Designing a nanobody against a conserved repeat domain protein from Saprospira grandis

This site poses a problem of mixed chemistry. Its strands carry small and aromatic side chains alongside a lysine, while a loop holds an aspartate, an arginine and a tryptophan in a row. A binder must cover nonpolar surface without stranding charges away from water.

The target sequence is: MQDSSIVVKMEKPRNAAAPTAFTPNNDGNNDRFFIQGDEKVEQVLVFRVYDRWGELVYEGVDLDPNDPQQGWDGSFKGKPMNSGVYAWYAEVLYIDGETAVIKGAVNLLR

The starting nanobody is: QVQLQESGGGLVQPGGSLRLSCAASGTIDDIDLMGWYRQAPGKERELVASIFDERHPHYAESVEGRFTISRDNVKNTLYLQMNSLKPEDTAMYYCRDIMDNSWGQGTQVTVSS

Numbering runs sequentially along each chain rather than by an antibody scheme. All structures and binding effects here are computed, not measured, and may be mistaken. Mutations are always in the binder, and each trial modifies the template, meaning the best design so far.

Q: Binder S50 hydrogen-bonds to the backbone of target R52, M99 rests on target Y50, A87 and Y89, and D100 forms a salt bridge with target K103. Are S50D, M99D and D100Y bad news for binding?

A: Yes, predicted binding suffers, and no reliable pose emerges. Placing a carboxylate on nonpolar surface and removing a salt bridge could both cost, but their effects cannot be separated.

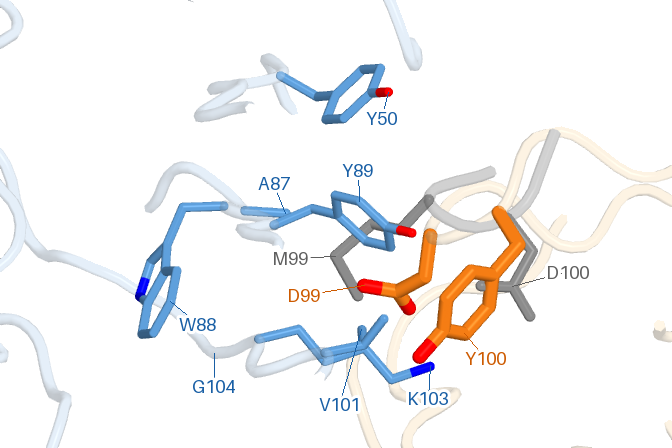
M99D and D100Y, overlaid on the template's pose near target Y50, A87, Y89 and K103, with old side chains gray, new ones orange and target residues blue. The close-ups each come from a single predicted structure, whose polar contacts are dashed; the text follows the consensus of the predictions, so the two can differ.

Q: Binder F52 lies against target R52 and V85, while R96 grazes target G54. Are F52Q and R96T a gain, a loss or a wash?

A: A predicted loss, with the binder's placement uncertain. Glutamine may cover the valine less well than a phenyl ring, though R96T could also contribute.

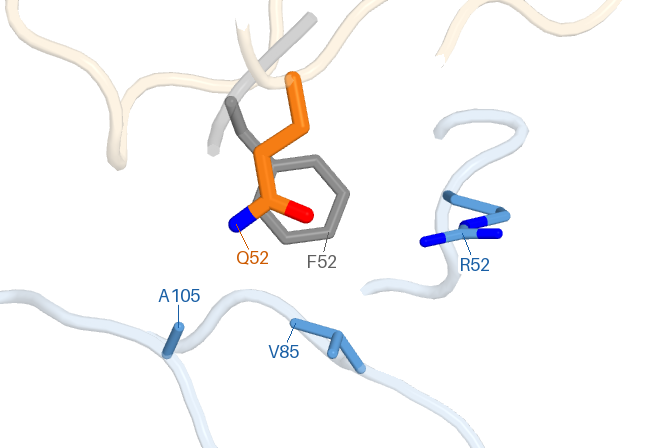
F52Q beside target R52, V85 and A105.

Q: Binder L33 brushes target D51 and A87, I98 sits against target G54, and D100 pairs with target K103. What is the verdict on L33N, I98V and D100Y?

A: Detrimental, by prediction, and no convincing complex forms. Less hydrocarbon at 33 and 98 and a missing charge at 100 are all possible causes.

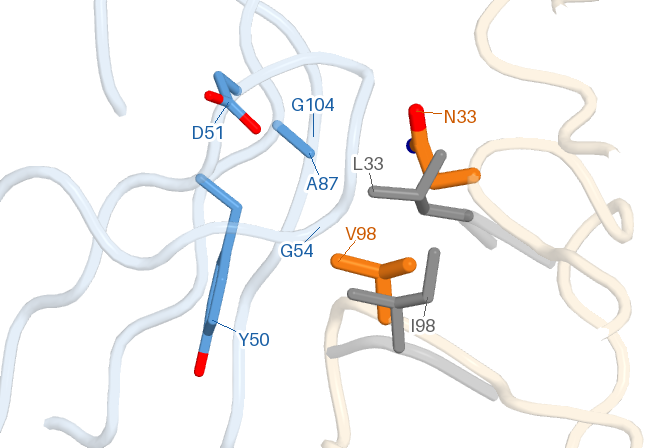
L33N and I98V near target Y50, D51, G54 and A87.

Q: Binder D32 pairs with target K103, F52 contacts target R52 and V85, and M99 covers target Y50, A87 and Y89. True or false: a variant with D32G, F52E and M99V binds about as well as the template?

A: False; it is predicted to bind worse and has no dependable pose. It may suffer from the lost ion pair, the acid beside a valine, or the shorter reach at 99.

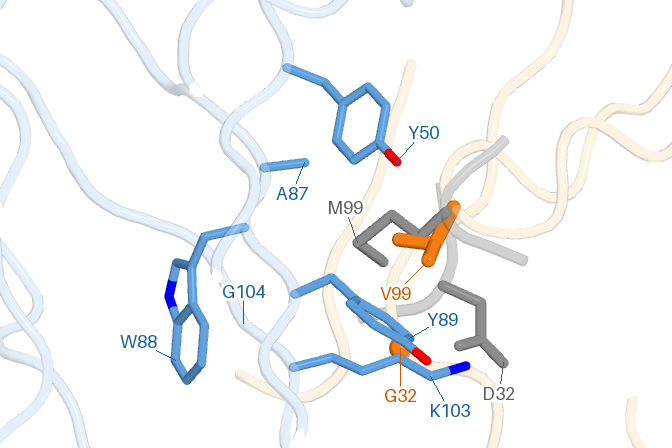
M99V and D32G near target Y50, A87, Y89 and K103.

Q: Binder H56 has no steady contact with the target. Is H56Y a good idea or a bad one?

A: Neither, really; predicted binding holds steady. The tyrosine only skims target V85, probably burying too little surface to matter here.

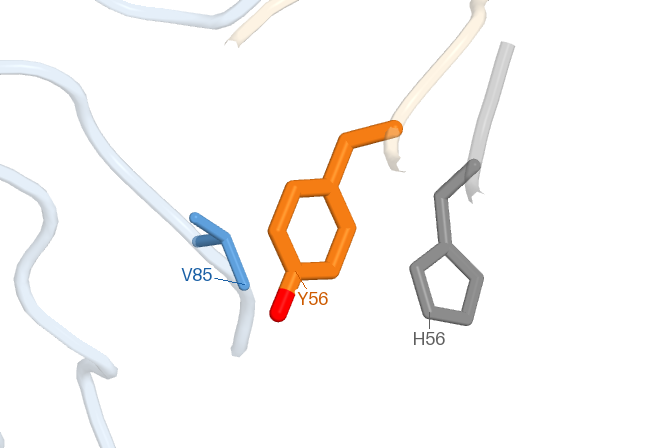
H56Y beside target V85.

Q: Binder S50 hydrogen-bonds to the backbone of target R52, and R96 lightly touches target G54. Would S50N and R96N be expected to raise or lower binding?

A: Lower it, most likely. The pose is unresolved. Asparagine may be too bulky to reproduce serine's hydrogen bond, but R96N is an equally untested suspect.

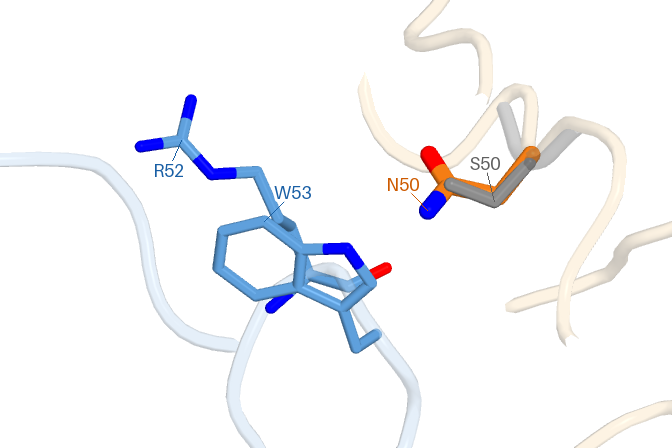
S50N, overlaid on the template's pose, beside target R52 and W53.

Q: Binder D32 forms a salt bridge with target K103. Is D32E bad news for binding?

A: No, the prediction is neutral. Glutamate keeps the bridge, and binder I98 adds contact with target Y50. The flexible lysine can presumably accommodate either acid.

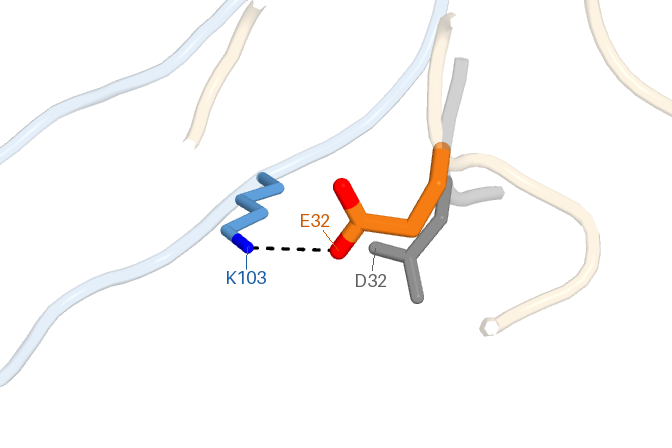
D32E beside target K103.

Q: Binder I31 rests on target K103 and G104, H56 lacks a steady partner, and H58 lies against target R52 and W53, hydrogen-bonding to the latter. Are I31Y, H56Y and H58D a gain, a loss or a wash?

A: A large predicted gain, and this variant becomes the template. Y31 keeps both contacts, while Y56 settles on target R52 and V85. D58 still touches R52 and W53 but trades the hydrogen bond for a salt bridge with the arginine. Binder A60 also meets W53.

An acid and an aromatic ring plausibly suit arginine's charged, flat end. H56Y alone was neutral, so the gain probably needs at least one of the other mutations.

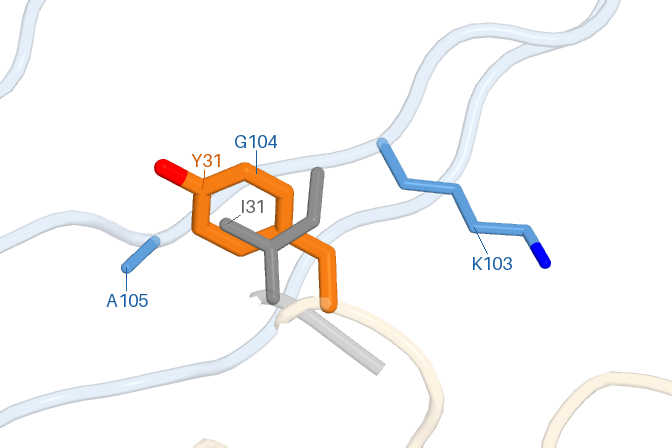
I31Y near target K103, G104 and A105.

Q: Binder F52 now covers target V85, A87 and A105, while D58 contacts target W53 and pairs with R52. What is the verdict on F52T and D58S?

A: Strongly detrimental in the prediction, leaving no trustworthy pose. Shrinking the nonpolar cover and removing the charge partner could each be responsible.

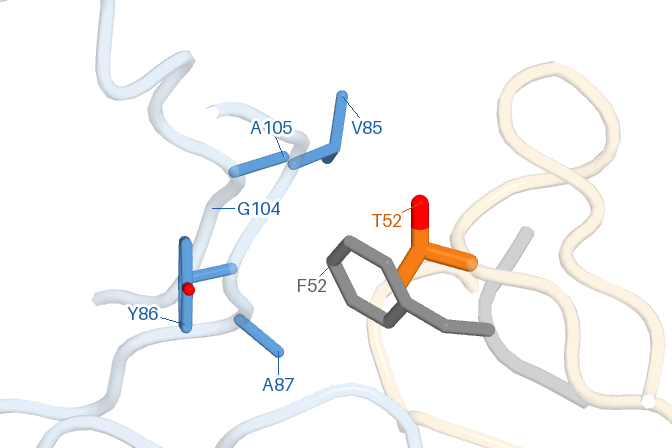
F52T near target V85, Y86, A87 and A105.

Q: Binder D32 pairs with target K103, and D53 has no steady contact. True or false: a variant with D32T and D53L binds about as well as the template?

A: False; it is predicted to bind better and becomes the template. T32 hydrogen-bonds to K103, L53 grazes target V85 and A105, and binder M99 gains contact with K103. Leucine may suit that nonpolar edge better than an acid, though neither mutation is tested alone.

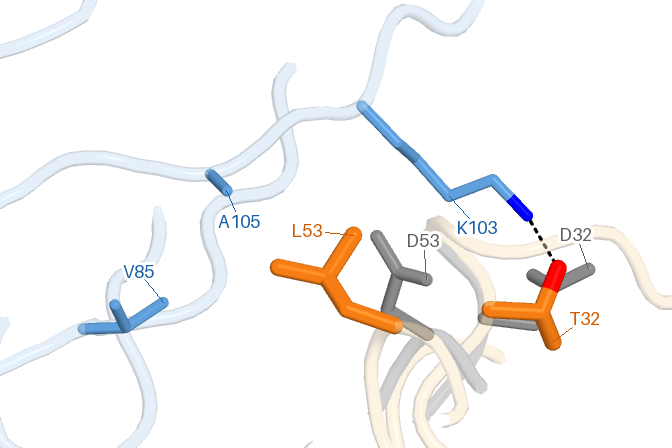
D32T and D53L near target V85, K103 and A105.

Q: Binder M99 spreads across target Y50, A87, W88, Y89 and K103. Is M99L a good idea or a bad one?

A: A good idea; predicted affinity rises, and the mutation is carried forward. L99 keeps only Y50, A87 and K103. Binder D29 now rests against target K103, S50 against W53, and F52 against Y86, while binder T32 loses its hydrogen bond and L33 leaves target Y50. The more compact leucine may let neighboring loops seat better.

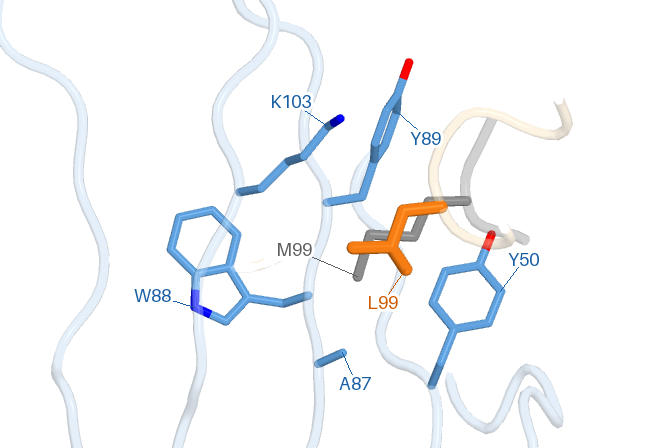
M99L among target Y50, A87, W88, Y89 and K103.

Q: Binder D29 pairs with target K103, S50 touches target W53 and hydrogen-bonds to R52's backbone, and Y56 lies on target R52 and V85. Would D29F, S50V and Y56H be expected to raise or lower binding?

A: Lower it sharply, most likely. F29 and H56 find no steady partners, and V50 only skims R52 and W53. Binder Y31 leaves target K103 and G104, and P57 loses its backbone hydrogen bond to R52. Both ends of the interface seem to loosen.

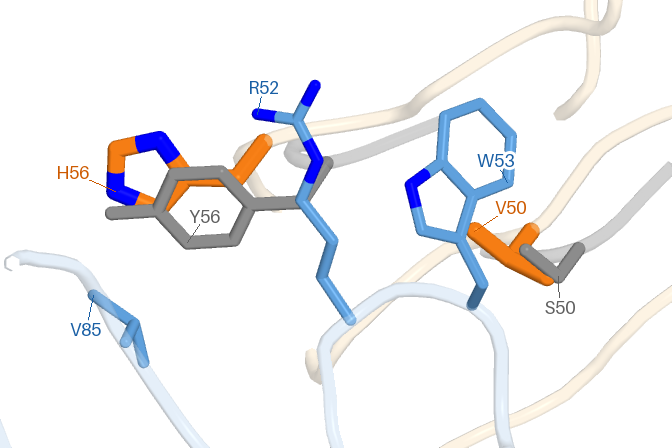
S50V and Y56H near target R52, W53 and V85.

Q: Binder D29 lies against target K103 and forms a salt bridge with it. Is D29I bad news for binding?

A: Yes, predicted binding suffers greatly, and no clear pose remains. Isoleucine cannot balance the lysine's charge, so this single mutation suggests the acid matters in this template.

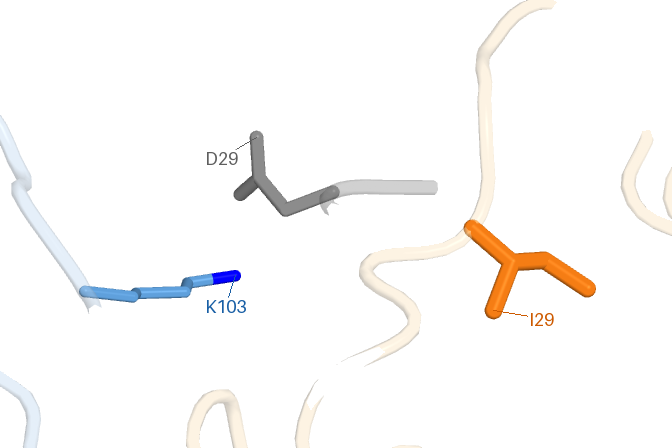
D29I, overlaid on the template's pose, beside target K103.

Q: Binder Y56 rests on target R52 and V85. Is Y56N a gain, a loss or a wash?

A: A large predicted loss. N56 holds neither partner, probably lacking the ring's reach and area. Binder L33 and L53 gain packing on target A87 and A105 respectively, but the contacts that arrived with M99L loosen.

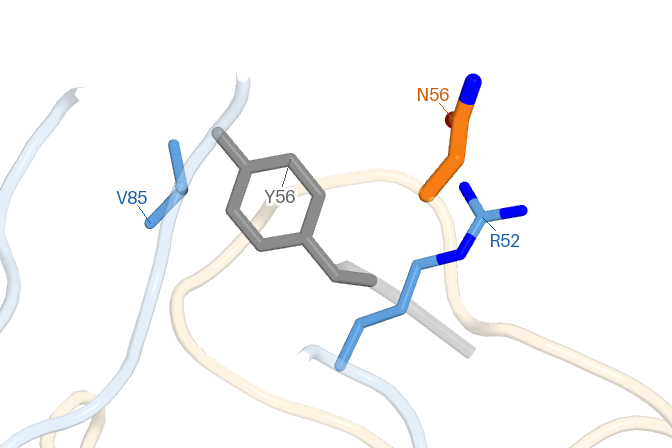
Y56N beside target R52 and V85.

Q: Binder Y56 covers target R52 and V85, and D100 pairs with target K103. What is the verdict on Y56K and D100T?

A: Strongly detrimental, by prediction. Neither new residue keeps a steady contact, and binder R55 sits close to the like-charged target R52. Binder T32 regains its hydrogen bond to K103, but repulsion, the missing ring and the lost bridge may together outweigh that.

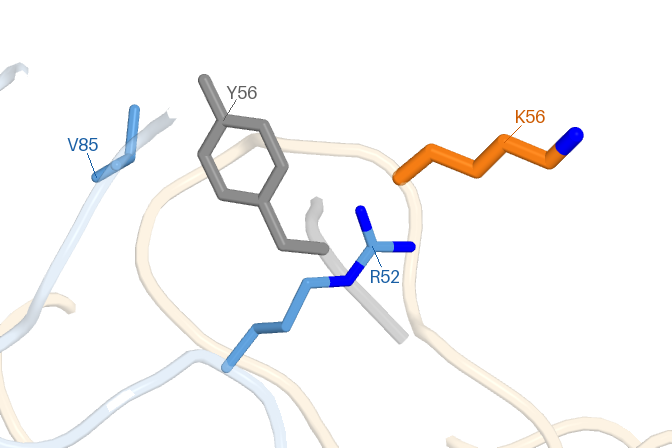
Y56K beside target R52 and V85.

Q: Binder D29 pairs with target K103, L53 brushes target A105, and Y56 contacts target R52 and V85. True or false: a variant with D29S, L53T and Y56H binds about as well as the template?

A: False; it is predicted to bind far worse and cannot be placed reliably. This fits the other substitutions at 29 and 56 in this template, leaving the role of L53T unknown.

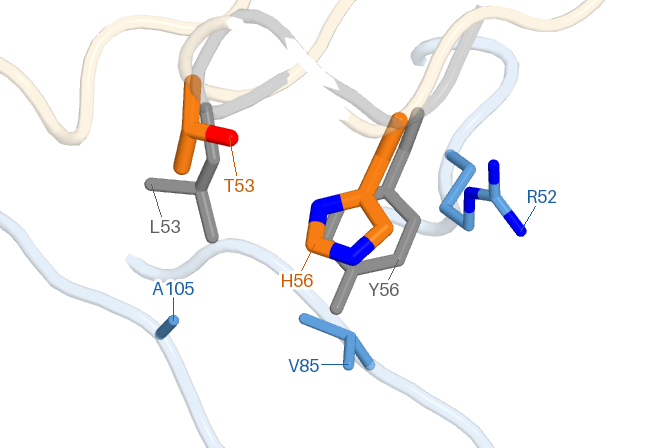
Y56H and L53T near target R52, V85 and A105.

Q: Binder L99 nestles against target Y50, A87 and K103. Is L99R a good idea or a bad one?

A: A bad idea; predicted binding drops steeply, with no credible pose. Arginine probably fits poorly on this largely nonpolar patch and brings positive charge next to the lysine.

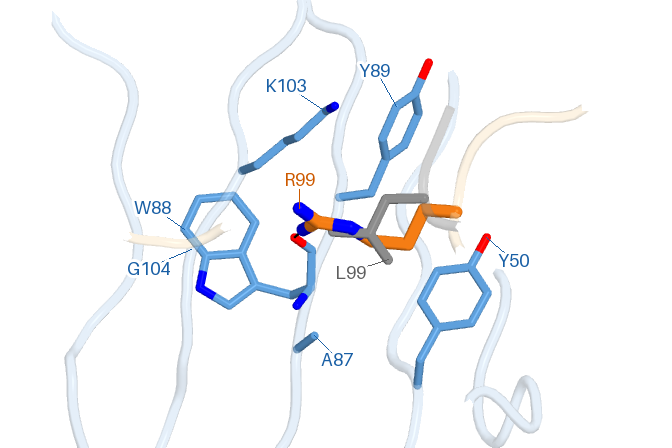
L99R among target Y50, A87, Y89 and K103.

Q: Binder Y56 sits against target R52 and V85. Would Y56R be expected to raise or lower binding?

A: Lower it greatly, most likely. R56 makes no steady contact, binder D29 and Y31 lose packing on target K103, and binder S50 leaves target W53. Length apparently cannot replace the tyrosine ring, especially with a charge matching the target's arginine.

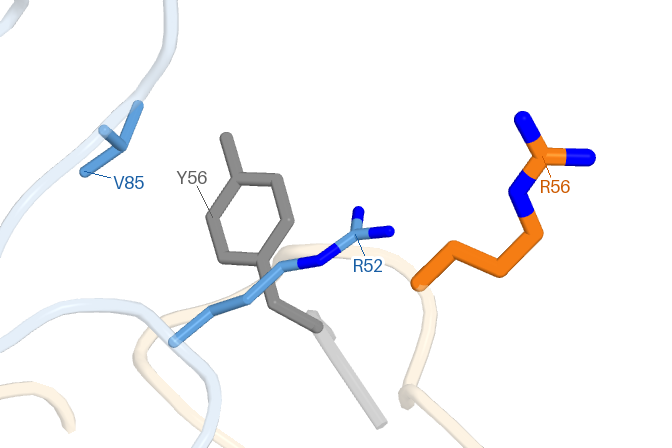
Y56R beside target R52 and V85.

Q: Binder F52 covers target V85, Y86, A87 and A105, while N101 has no steady contact. Are F52L and N101D bad news for binding?

A: No, the prediction is neutral, and the template stays. L52 keeps V85, Y86 and A87 and swaps A105 for target R52, while D101 remains unengaged. Binder D29 and Y31 lose packing around target K103 and G104, but D30 gains a backbone hydrogen bond there and T32 touches G104. Sizeable nonpolar cover at 52 seems sufficient without a ring.

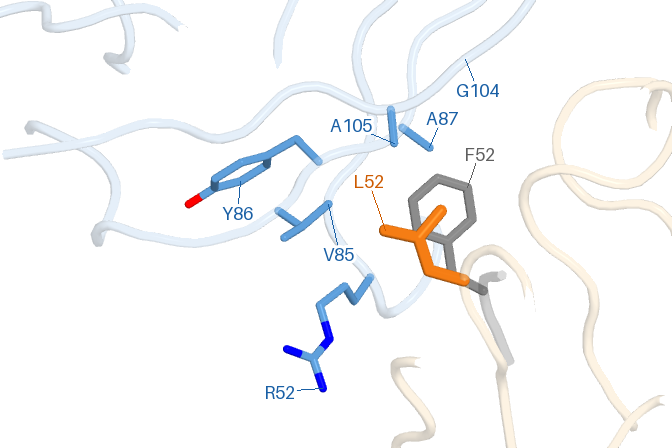
F52L near target R52, V85, Y86, A87 and A105.

The best design carries I31Y, D32T, D53L, H56Y, H58D and M99L. It has a confidently modelled interface and is predicted to bind far better than the starting nanobody.

Its sequence is: QVQLQESGGGLVQPGGSLRLSCAASGTIDDYTLMGWYRQAPGKERELVASIFLERYPDYAESVEGRFTISRDNVKNTLYLQMNSLKPEDTAMYYCRDILDNSWGQGTQVTVSS

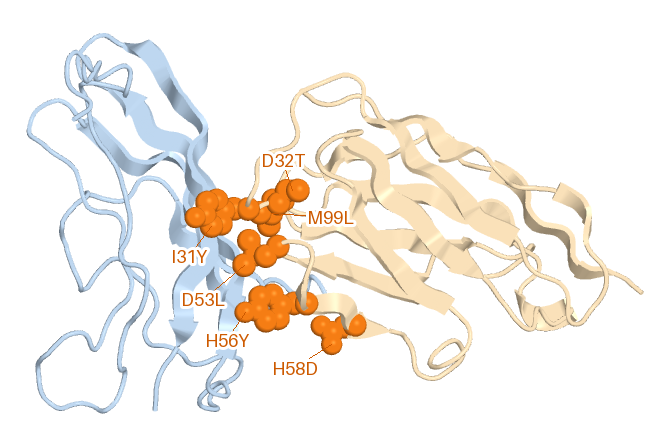
The final complex, with the target pale blue, the binder pale orange and side chains that differ from the start shown as orange spheres.

The predictions favor nonpolar cover on the target's strands, with acids beside its positive charges. On the strands, that means leucine at binder 99 over target Y50 and A87, and phenylalanine or perhaps leucine at binder 52 over target V85 and A87. Around target K103, they favor binder D29, with Y31 alongside and probably D100, while position 32 need not be acidic.

At target R52 and W53, they favor tyrosine at binder 56 and, on evidence from combined mutations only, aspartate at 58 and a small hydrogen-bonding serine at 50. They argue against positive charge at binder 56 or 99, against polar or charged replacements at 52, and against giving up the acid at 29 or the tyrosine at 56 once those contacts have formed.